Substitutions in a minibinder against a polymerase beta nucleotidyltransferase domain

The target is a polymerase beta nucleotidyltransferase domain-containing protein from the Parcubacteria group.

Target sequence: MSKKILTIAKKLRNYKPKKIILFGSYVNGKINQDSDVDLLIIKDTKQNPYERIPEVRKYLLGSDFAFDILVMTPQEIKRRLLVDDFFIKDIIQNGKVLYEAKK

Starting binder: SIKAKIISEAKERVLKILKSPEFRDGDQEYAGFYMKVDEYTVQALMFKNFDDPDLVYVIIAGKKKGAPIFAKQFLYFFSTGQLIENQ

In silico complex, binder last:
């Protein structure tokens, strides 16, 4: 795993997520300069959805990467899996966990 | 691009559902559909928000055999009728 990707995960730990999952091009190995870093961030938050992604982006300032960010609560993930959301299923099954909080 | 085509076609049908009296005023907590765009299977899902009844989360995702899955997430507000990208 790239040192640059691990640095991203370290910066995002200050947001205090429960889990950070990398998916998409950076997991599949087909990377070019136009590839987004695709992140699913699982955080137990009461924050409105339109506030979540802008807040996360503040931790990533100064990066050379383009980010595609999803922020979901554990309950939102559970709901998506119950309705057979194939996109969320793929991330959970095939994504790379960059960070997971203990407990 | 094919992603843009998929998003454009799915958004048209998504907005029709979101603006319908059946969805707006109904008891269902979510709606969804599958469609085909070229060789892609497309799934659209719309989730009403428990804490903010004005808000619907929308995800449009595409897959094809042998290719990575992709998606875009949107926010829809009943009060304005606006569908905006969540970024």
């Amino acid at each position: 795993m790239s040192k640059k990707i691990l640095t991203i995960a370290k910066k995002l730990r200050n947001y205090k997520p429960k889990k950070i999952i990398l998916f998409g091009s950076y997991v599949n190995g087909k990377i070019n300069q136009d590839s987004d870093v695709d992140l699913l961030i699982i955080k137990d938050t009461k924050q409105n959805p339109y506030e979540r992604i802008p807040e996360v982006r503040k931790y990533l300032l100064g990066s050379d990467f383009a980010f595609d960010i999803l922020v979901m609560t554990p309950q939102e993930i559970k709901r998506r899996l119950l309705v057979d959301d194939f996109f969320i299923k793929d991330i959970i099954q095939n994504g790379k966990v960059l960070y997971e909080a203990k407990k | 691009s094919i992603k843009a085509k998929i998003i454009s076609e799915a958004k048209e049908r998504v907005l029709k559902i979101l603006k319908s009296p059946e969805f707006r005023d109904g008891d269902q907590e979510y709606a969804g559909f599958y469609m085909k765009v070229d060789e892609y299977t497309v799934q659209a899902l719309m989730f009403k928000n428990f804490d903010d009844p004005d808000l619907v989360y929308v995800i449009i995702a595409g897959k094809k055999k042998g290719a990575p899955i992709f998606a875009k997430q949107f926010l829809y507000f009943f009060s304005t009728g606006q569908l905006i990208e969540n970024q």

All structures and binding effects described here are computed predictions, and none has been measured.

1. Q: In the starting binder, Y30 rests on target V83, Q43 hydrogen-bonds to the backbone of target D84 and F86, and F50 makes no steady contact. How would you characterise the effect of Y30N/Q43R/F50L? A: Very unfavourable: predicted binding suffers greatly. The variant has no reliable docked position. Lost packing or hydrogen bonding may be responsible, but the three substitutions cannot be judged separately.

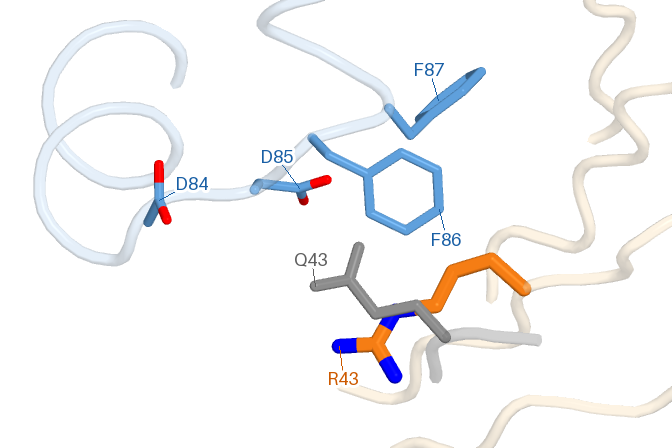
Q43R beside target D84, D85, F86 and F87, with the old side chain gray, the new one orange and target residues blue. These views use one predicted model apiece and draw its polar contacts as dashes; some don't hold up in repeat predictions, and the text doesn't count them.

2. Q: Consider E29A/L55R/Y57R. Binder E29 makes a backbone hydrogen bond with target R79, while L55 and Y57 lie against target P49. Does this raise, lower or preserve binding? A: It lowers predicted binding sharply. No convincing complex forms, perhaps because two arginines are unwelcome near target R79 and R80.

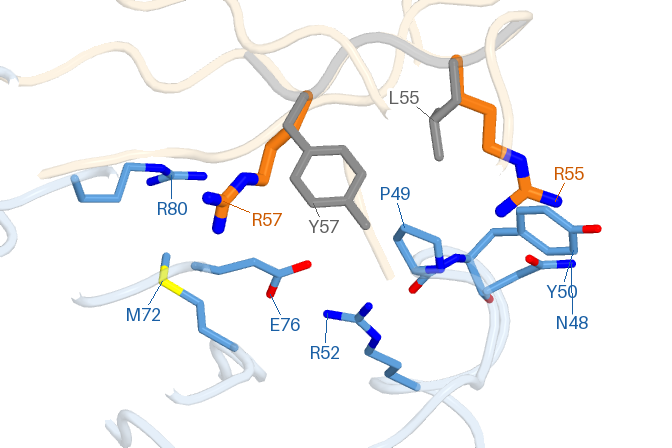
Y57R and L55R, overlaid on the earlier design's pose, near target P49, Y50, E76 and R80.

3. Q: Binder A61 sits against target F86 and F87. If we introduce A61S, should we expect improvement? A: No, expect a decline. The binder's placement becomes uncertain. A polar hydroxyl probably suits these two aromatic rings less well than a plain methyl group does.

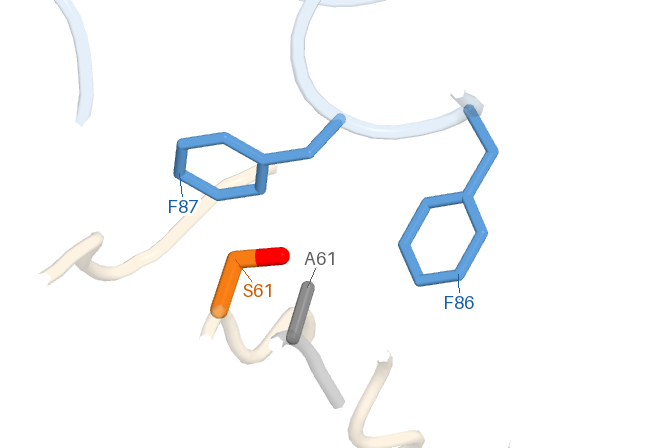
A61S with target F86 and F87.

4. Q: Binder N49, in a loop, only grazes target P49. Is N49D positive, negative or null for affinity? A: Strongly positive in the prediction, and the variant becomes the incumbent, or best design so far. Neighbouring binder F50 now meets target Q75 and E76, which may help. D49 itself lies near the like charge of target E76, so its own contacts do not explain the gain.

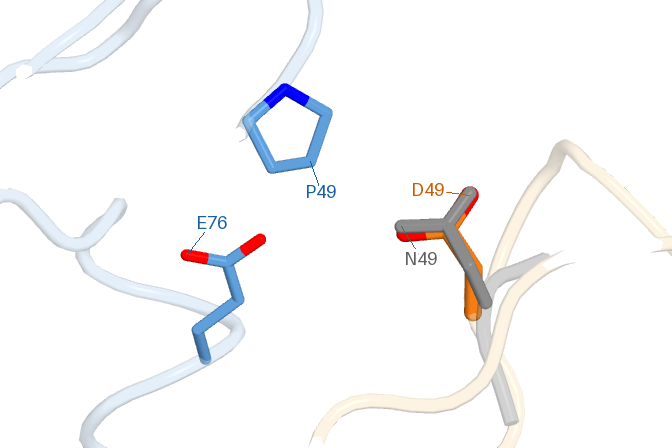
N49D with target P49 and E76.

5. Q: The binder's last residue, Q87, brushes target I53 and R57. Rank Q87G against the incumbent: which binds more strongly? A: The incumbent is predicted to be stronger. Glycine keeps only a faint touch on target I53, and such marginal contacts offer no clear reason for the decline.

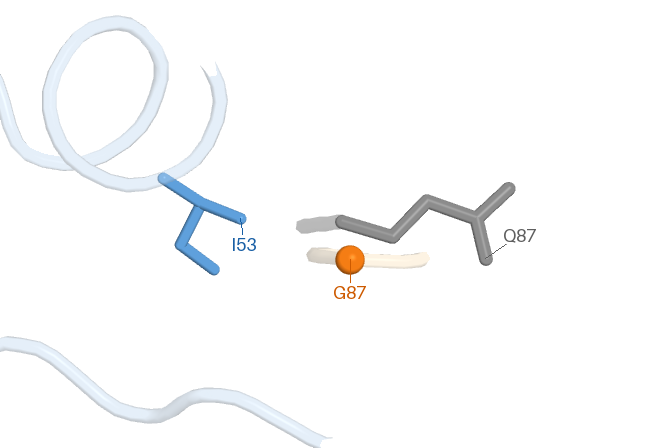
Q87G with target I53.

6. Q: Binder K63 touches target F86, binder I69 touches target F86, F87 and D90, and binder Q73 touches target L70. Is K63W/I69E/Q73I harmful or helpful? A: Very harmful, by prediction. No dependable binding mode emerges. Placing glutamate beside two phenylalanines and an aspartate is a plausible cause, though the other substitutions may contribute.

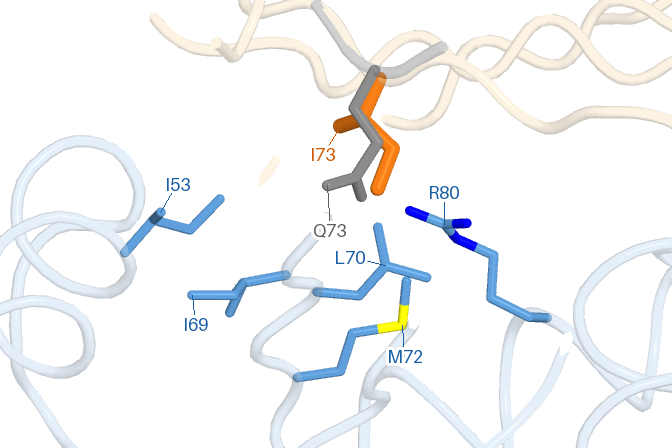
Q73I, overlaid on the earlier design's pose, near target I53, I69, L70 and M72.

7. Q: Binder F47, on strand 2, lies across target R79, R80 and V83. How would you characterise F47Q? A: Very unfavourable: modelled binding drops steeply. Q47 hydrogen-bonds to target R80, but binder K48, F50 and A61 lose contacts with target R79, E76 and F86, respectively. In this background, the ring seems to help seat the surrounding interface.

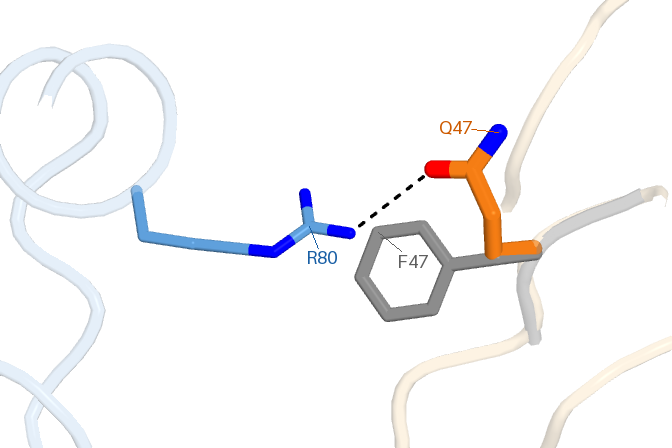
F47Q with target R80, the old binder overlaid on the new pose.

8. Q: Consider F50L/Y57D/A71P. Binder F50 contacts target Q75, E76 and R79, binder Y57 rests on target P49 and hydrogen-bonds to E76, and binder A71 meets target F87. Does binding rise, fall or hold? A: It is predicted to rise, and all three substitutions join N49D in the incumbent. L50 keeps target Q75 and R79, D57 forms a salt bridge and a backbone hydrogen bond with target R80, and P71 adds target F23. Binder E29 gains a salt bridge to target R79, and Q43 trades its bond to the target's D84 backbone for one to D85. Charge pairing is a likely explanation, but this variant alone cannot assign credit.

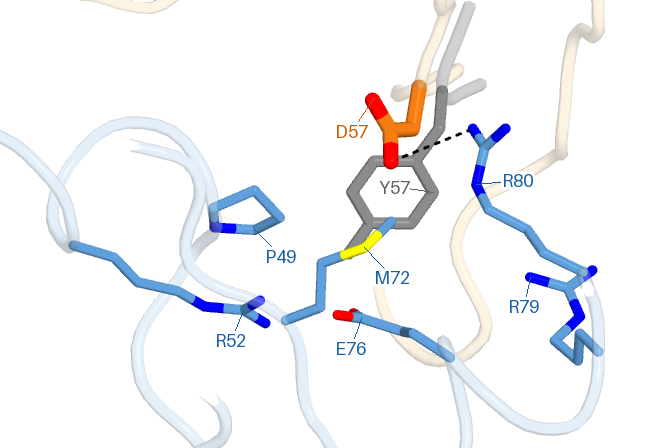
Y57D among target P49, E76, R79 and R80.

9. Q: In the incumbent, A61 on strand 3 touches target F87. If we introduce A61L, should the binder improve? A: No, expect a large decline. Leucine reaches both target F86 and F87, but binder Q43 loses target D85 and binder I69 loses target F86. The added bulk probably displaces these neighbours.

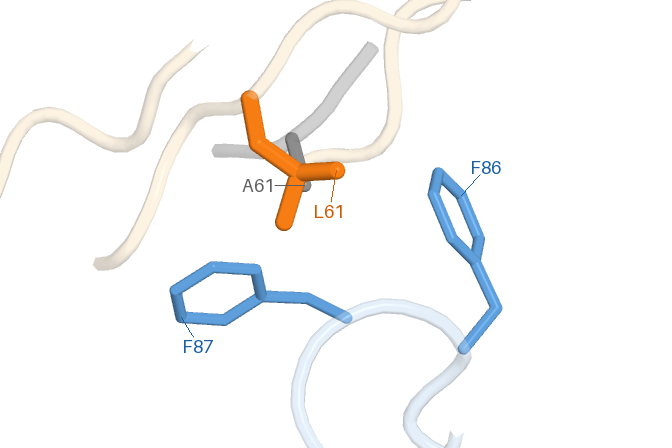
A61L with target F86 and F87.

10. Q: Binder F47 still covers target R79, R80 and V83. On the present incumbent, does F47Q rate as positive, negative or null? A: Null for predicted affinity, most likely, and F47 stays. Q47 lies against target R79 and hydrogen-bonds to its backbone, while binder L45 gains a backbone hydrogen bond with target R80. Unlike in variant 7, binder D57 is available to hold target R80, which may make the ring dispensable.

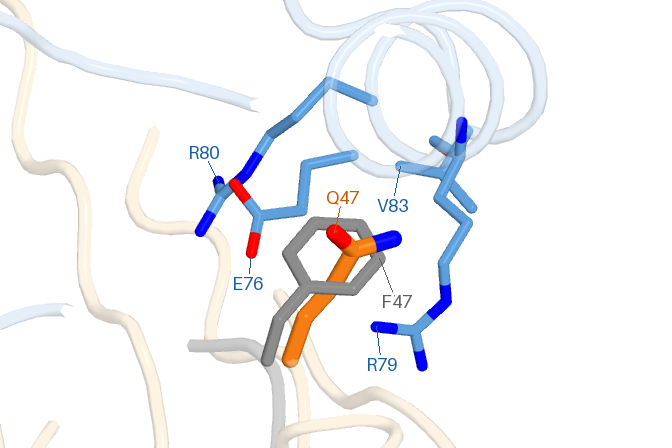
F47Q with target E76, R79, R80 and V83.

11. Q: Binder D57, on strand 3, holds target R80 through a salt bridge and a backbone hydrogen bond. Which binds more strongly, D57E or the incumbent? A: The incumbent, by a wide predicted margin. E57 keeps the salt bridge and touches target P49, but loses the hydrogen bond and approaches negatively charged target E76. Binder E29 also loses its bridge to target R79. Length apparently matters here as well as charge.

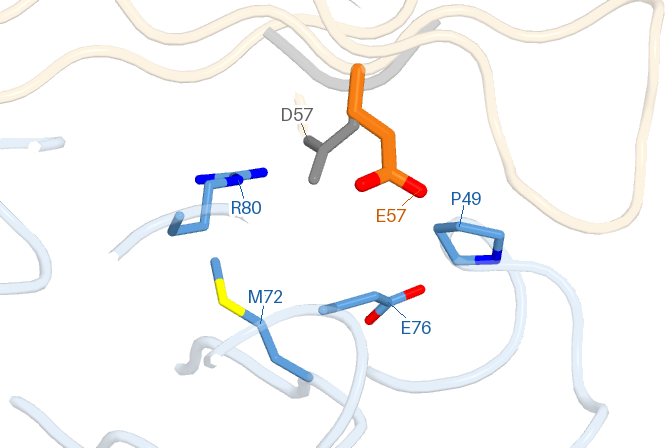
D57E with target P49, M72, E76 and R80.

12. Q: Binder Q43 hydrogen-bonds to target D85 and the F86 backbone, F47 covers target R79, R80 and V83, and L50 meets target Q75 and R79. Is Q43V/F47Q/L50G harmful or helpful? A: Severely harmful to computed binding. The variant cannot be placed with confidence. Since F47Q alone is tolerated, suspicion falls on valine's lack of a polar group, glycine's lack of a side chain, or the combination.

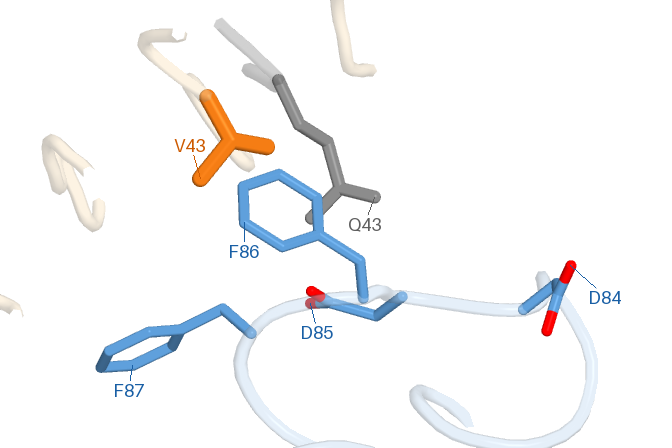
Q43V with target D84, D85, F86 and F87.

13. Q: Binder L50 sits in a loop against target Q75 and R79. How would you characterise L50F? A: Neutral: predicted binding is about the same, and L50 stays. Phenylalanine adds contact with target E76, while binder E29 loses its salt bridge to target R79. Either hydrophobic side chain seems adequate.

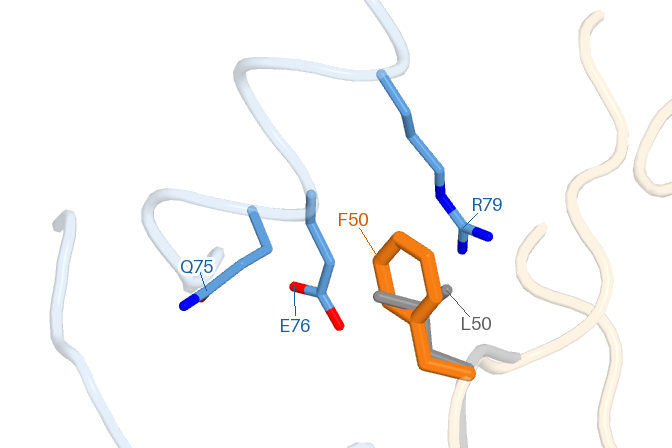
L50F with target Q75, E76 and R79.

14. Q: Consider D49L/D57L/F77I. Binder D49 is near target E76, D57 pairs with target R80, and F77 leans on target Y50. Does this raise, lower or preserve binding? A: It lowers modelled binding greatly. Both new leucines touch target P49, binder L55 loses that contact, and I77 has no steady partner. Losing the salt bridge probably contributes, though no substitution is isolated.

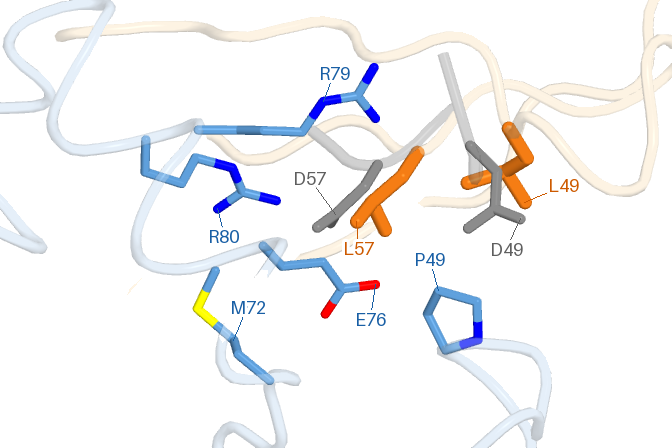
D49L and D57L with target P49, E76, R79 and R80.

15. Q: Binder Q43, on strand 2, hydrogen-bonds to target D85 and the F86 backbone. Should we expect Q43K to improve the binder? A: No, expect a steep decline. Lysine bonds to the target's D84 backbone and still touches F86, but both original hydrogen bonds vanish, as does binder I69's contact with target D90. Despite the nearby acids, this site seems to prefer an amide, which can both donate and accept hydrogen bonds.

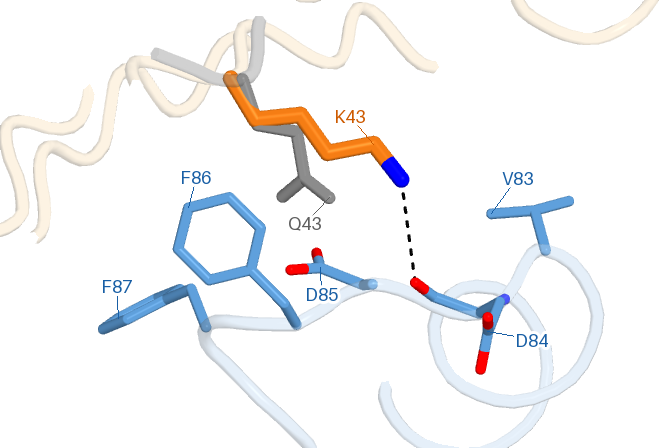
Q43K with target D84, D85 and F86.

16. Q: Binder A61 rests on target F87. Is A61W positive, negative or null for affinity? A: Strongly negative, as computed. Tryptophan contacts target F86 and F87, but binder Q43 loses its hydrogen bonds to target D85 and F86. Together with serine and leucine, this suggests that the position needs something both small and nonpolar.

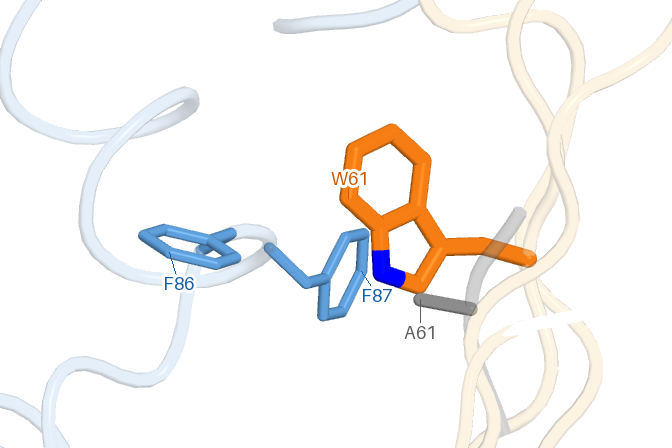
A61W with target F86 and F87.

17. Q: Binder P71, on strand 4, touches target F23 and F87. Rank P71A against the incumbent: which binds more strongly? A: The variant is predicted to be stronger and becomes the incumbent. Alanine keeps only target F87, so contacts do not explain the gain, but restoring the backbone NH that proline lacks may favour the strand. With L50F neutral, this also points to Y57D as the likely source of variant 8's improvement.

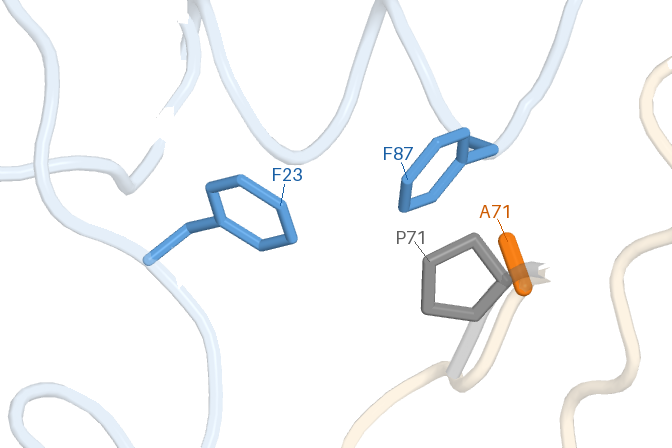
P71A with target F23 and F87.

The best design overall is variant 17, which carries N49D/F50L/Y57D and is predicted to bind far better than the start, with a confidently modelled interface.

Final sequence: SIKAKIISEAKERVLKILKSPEFRDGDQEYAGFYMKVDEYTVQALMFKDLDDPDLVDVIIAGKKKGAPIFAKQFLYFFSTGQLIENQ

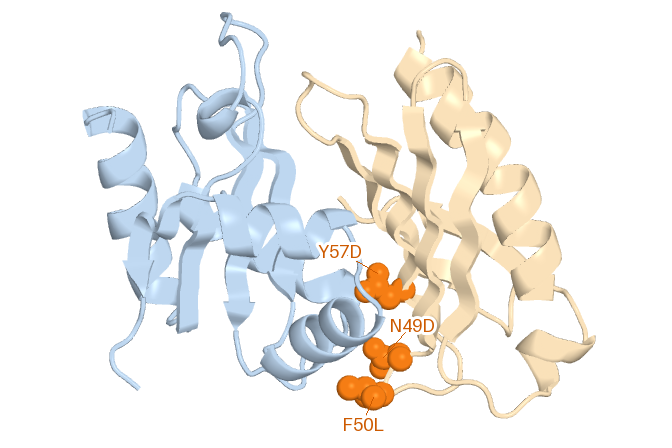
The final complex, with the target pale blue, the binder pale orange and the side chains that differ from the start as orange spheres.

The predictions favour a binder that pairs acids with target R79 and R80 and fits closely around target F86 and F87. On the charged side, binder E29 and D57 supply the salt bridges, and aspartate at 57 does much better than the longer glutamate. Aspartate is also favoured over asparagine at binder position 49, for unclear reasons. Position 50 accepts leucine or phenylalanine, while phenylalanine is the safer choice at 47, where glutamine is tolerated in only one of two backgrounds.

Around the target's aromatic pair, the predictions favour a hydrogen-bonding glutamine at binder position 43 and alanines at 61 and 71. Binder Y34, I59, K63 and I69 complete this packing, though none is tested alone. The substitutions to avoid are lysine at 43, bulky or polar residues at 61, proline at 71 and glycine at the binder's C-terminus.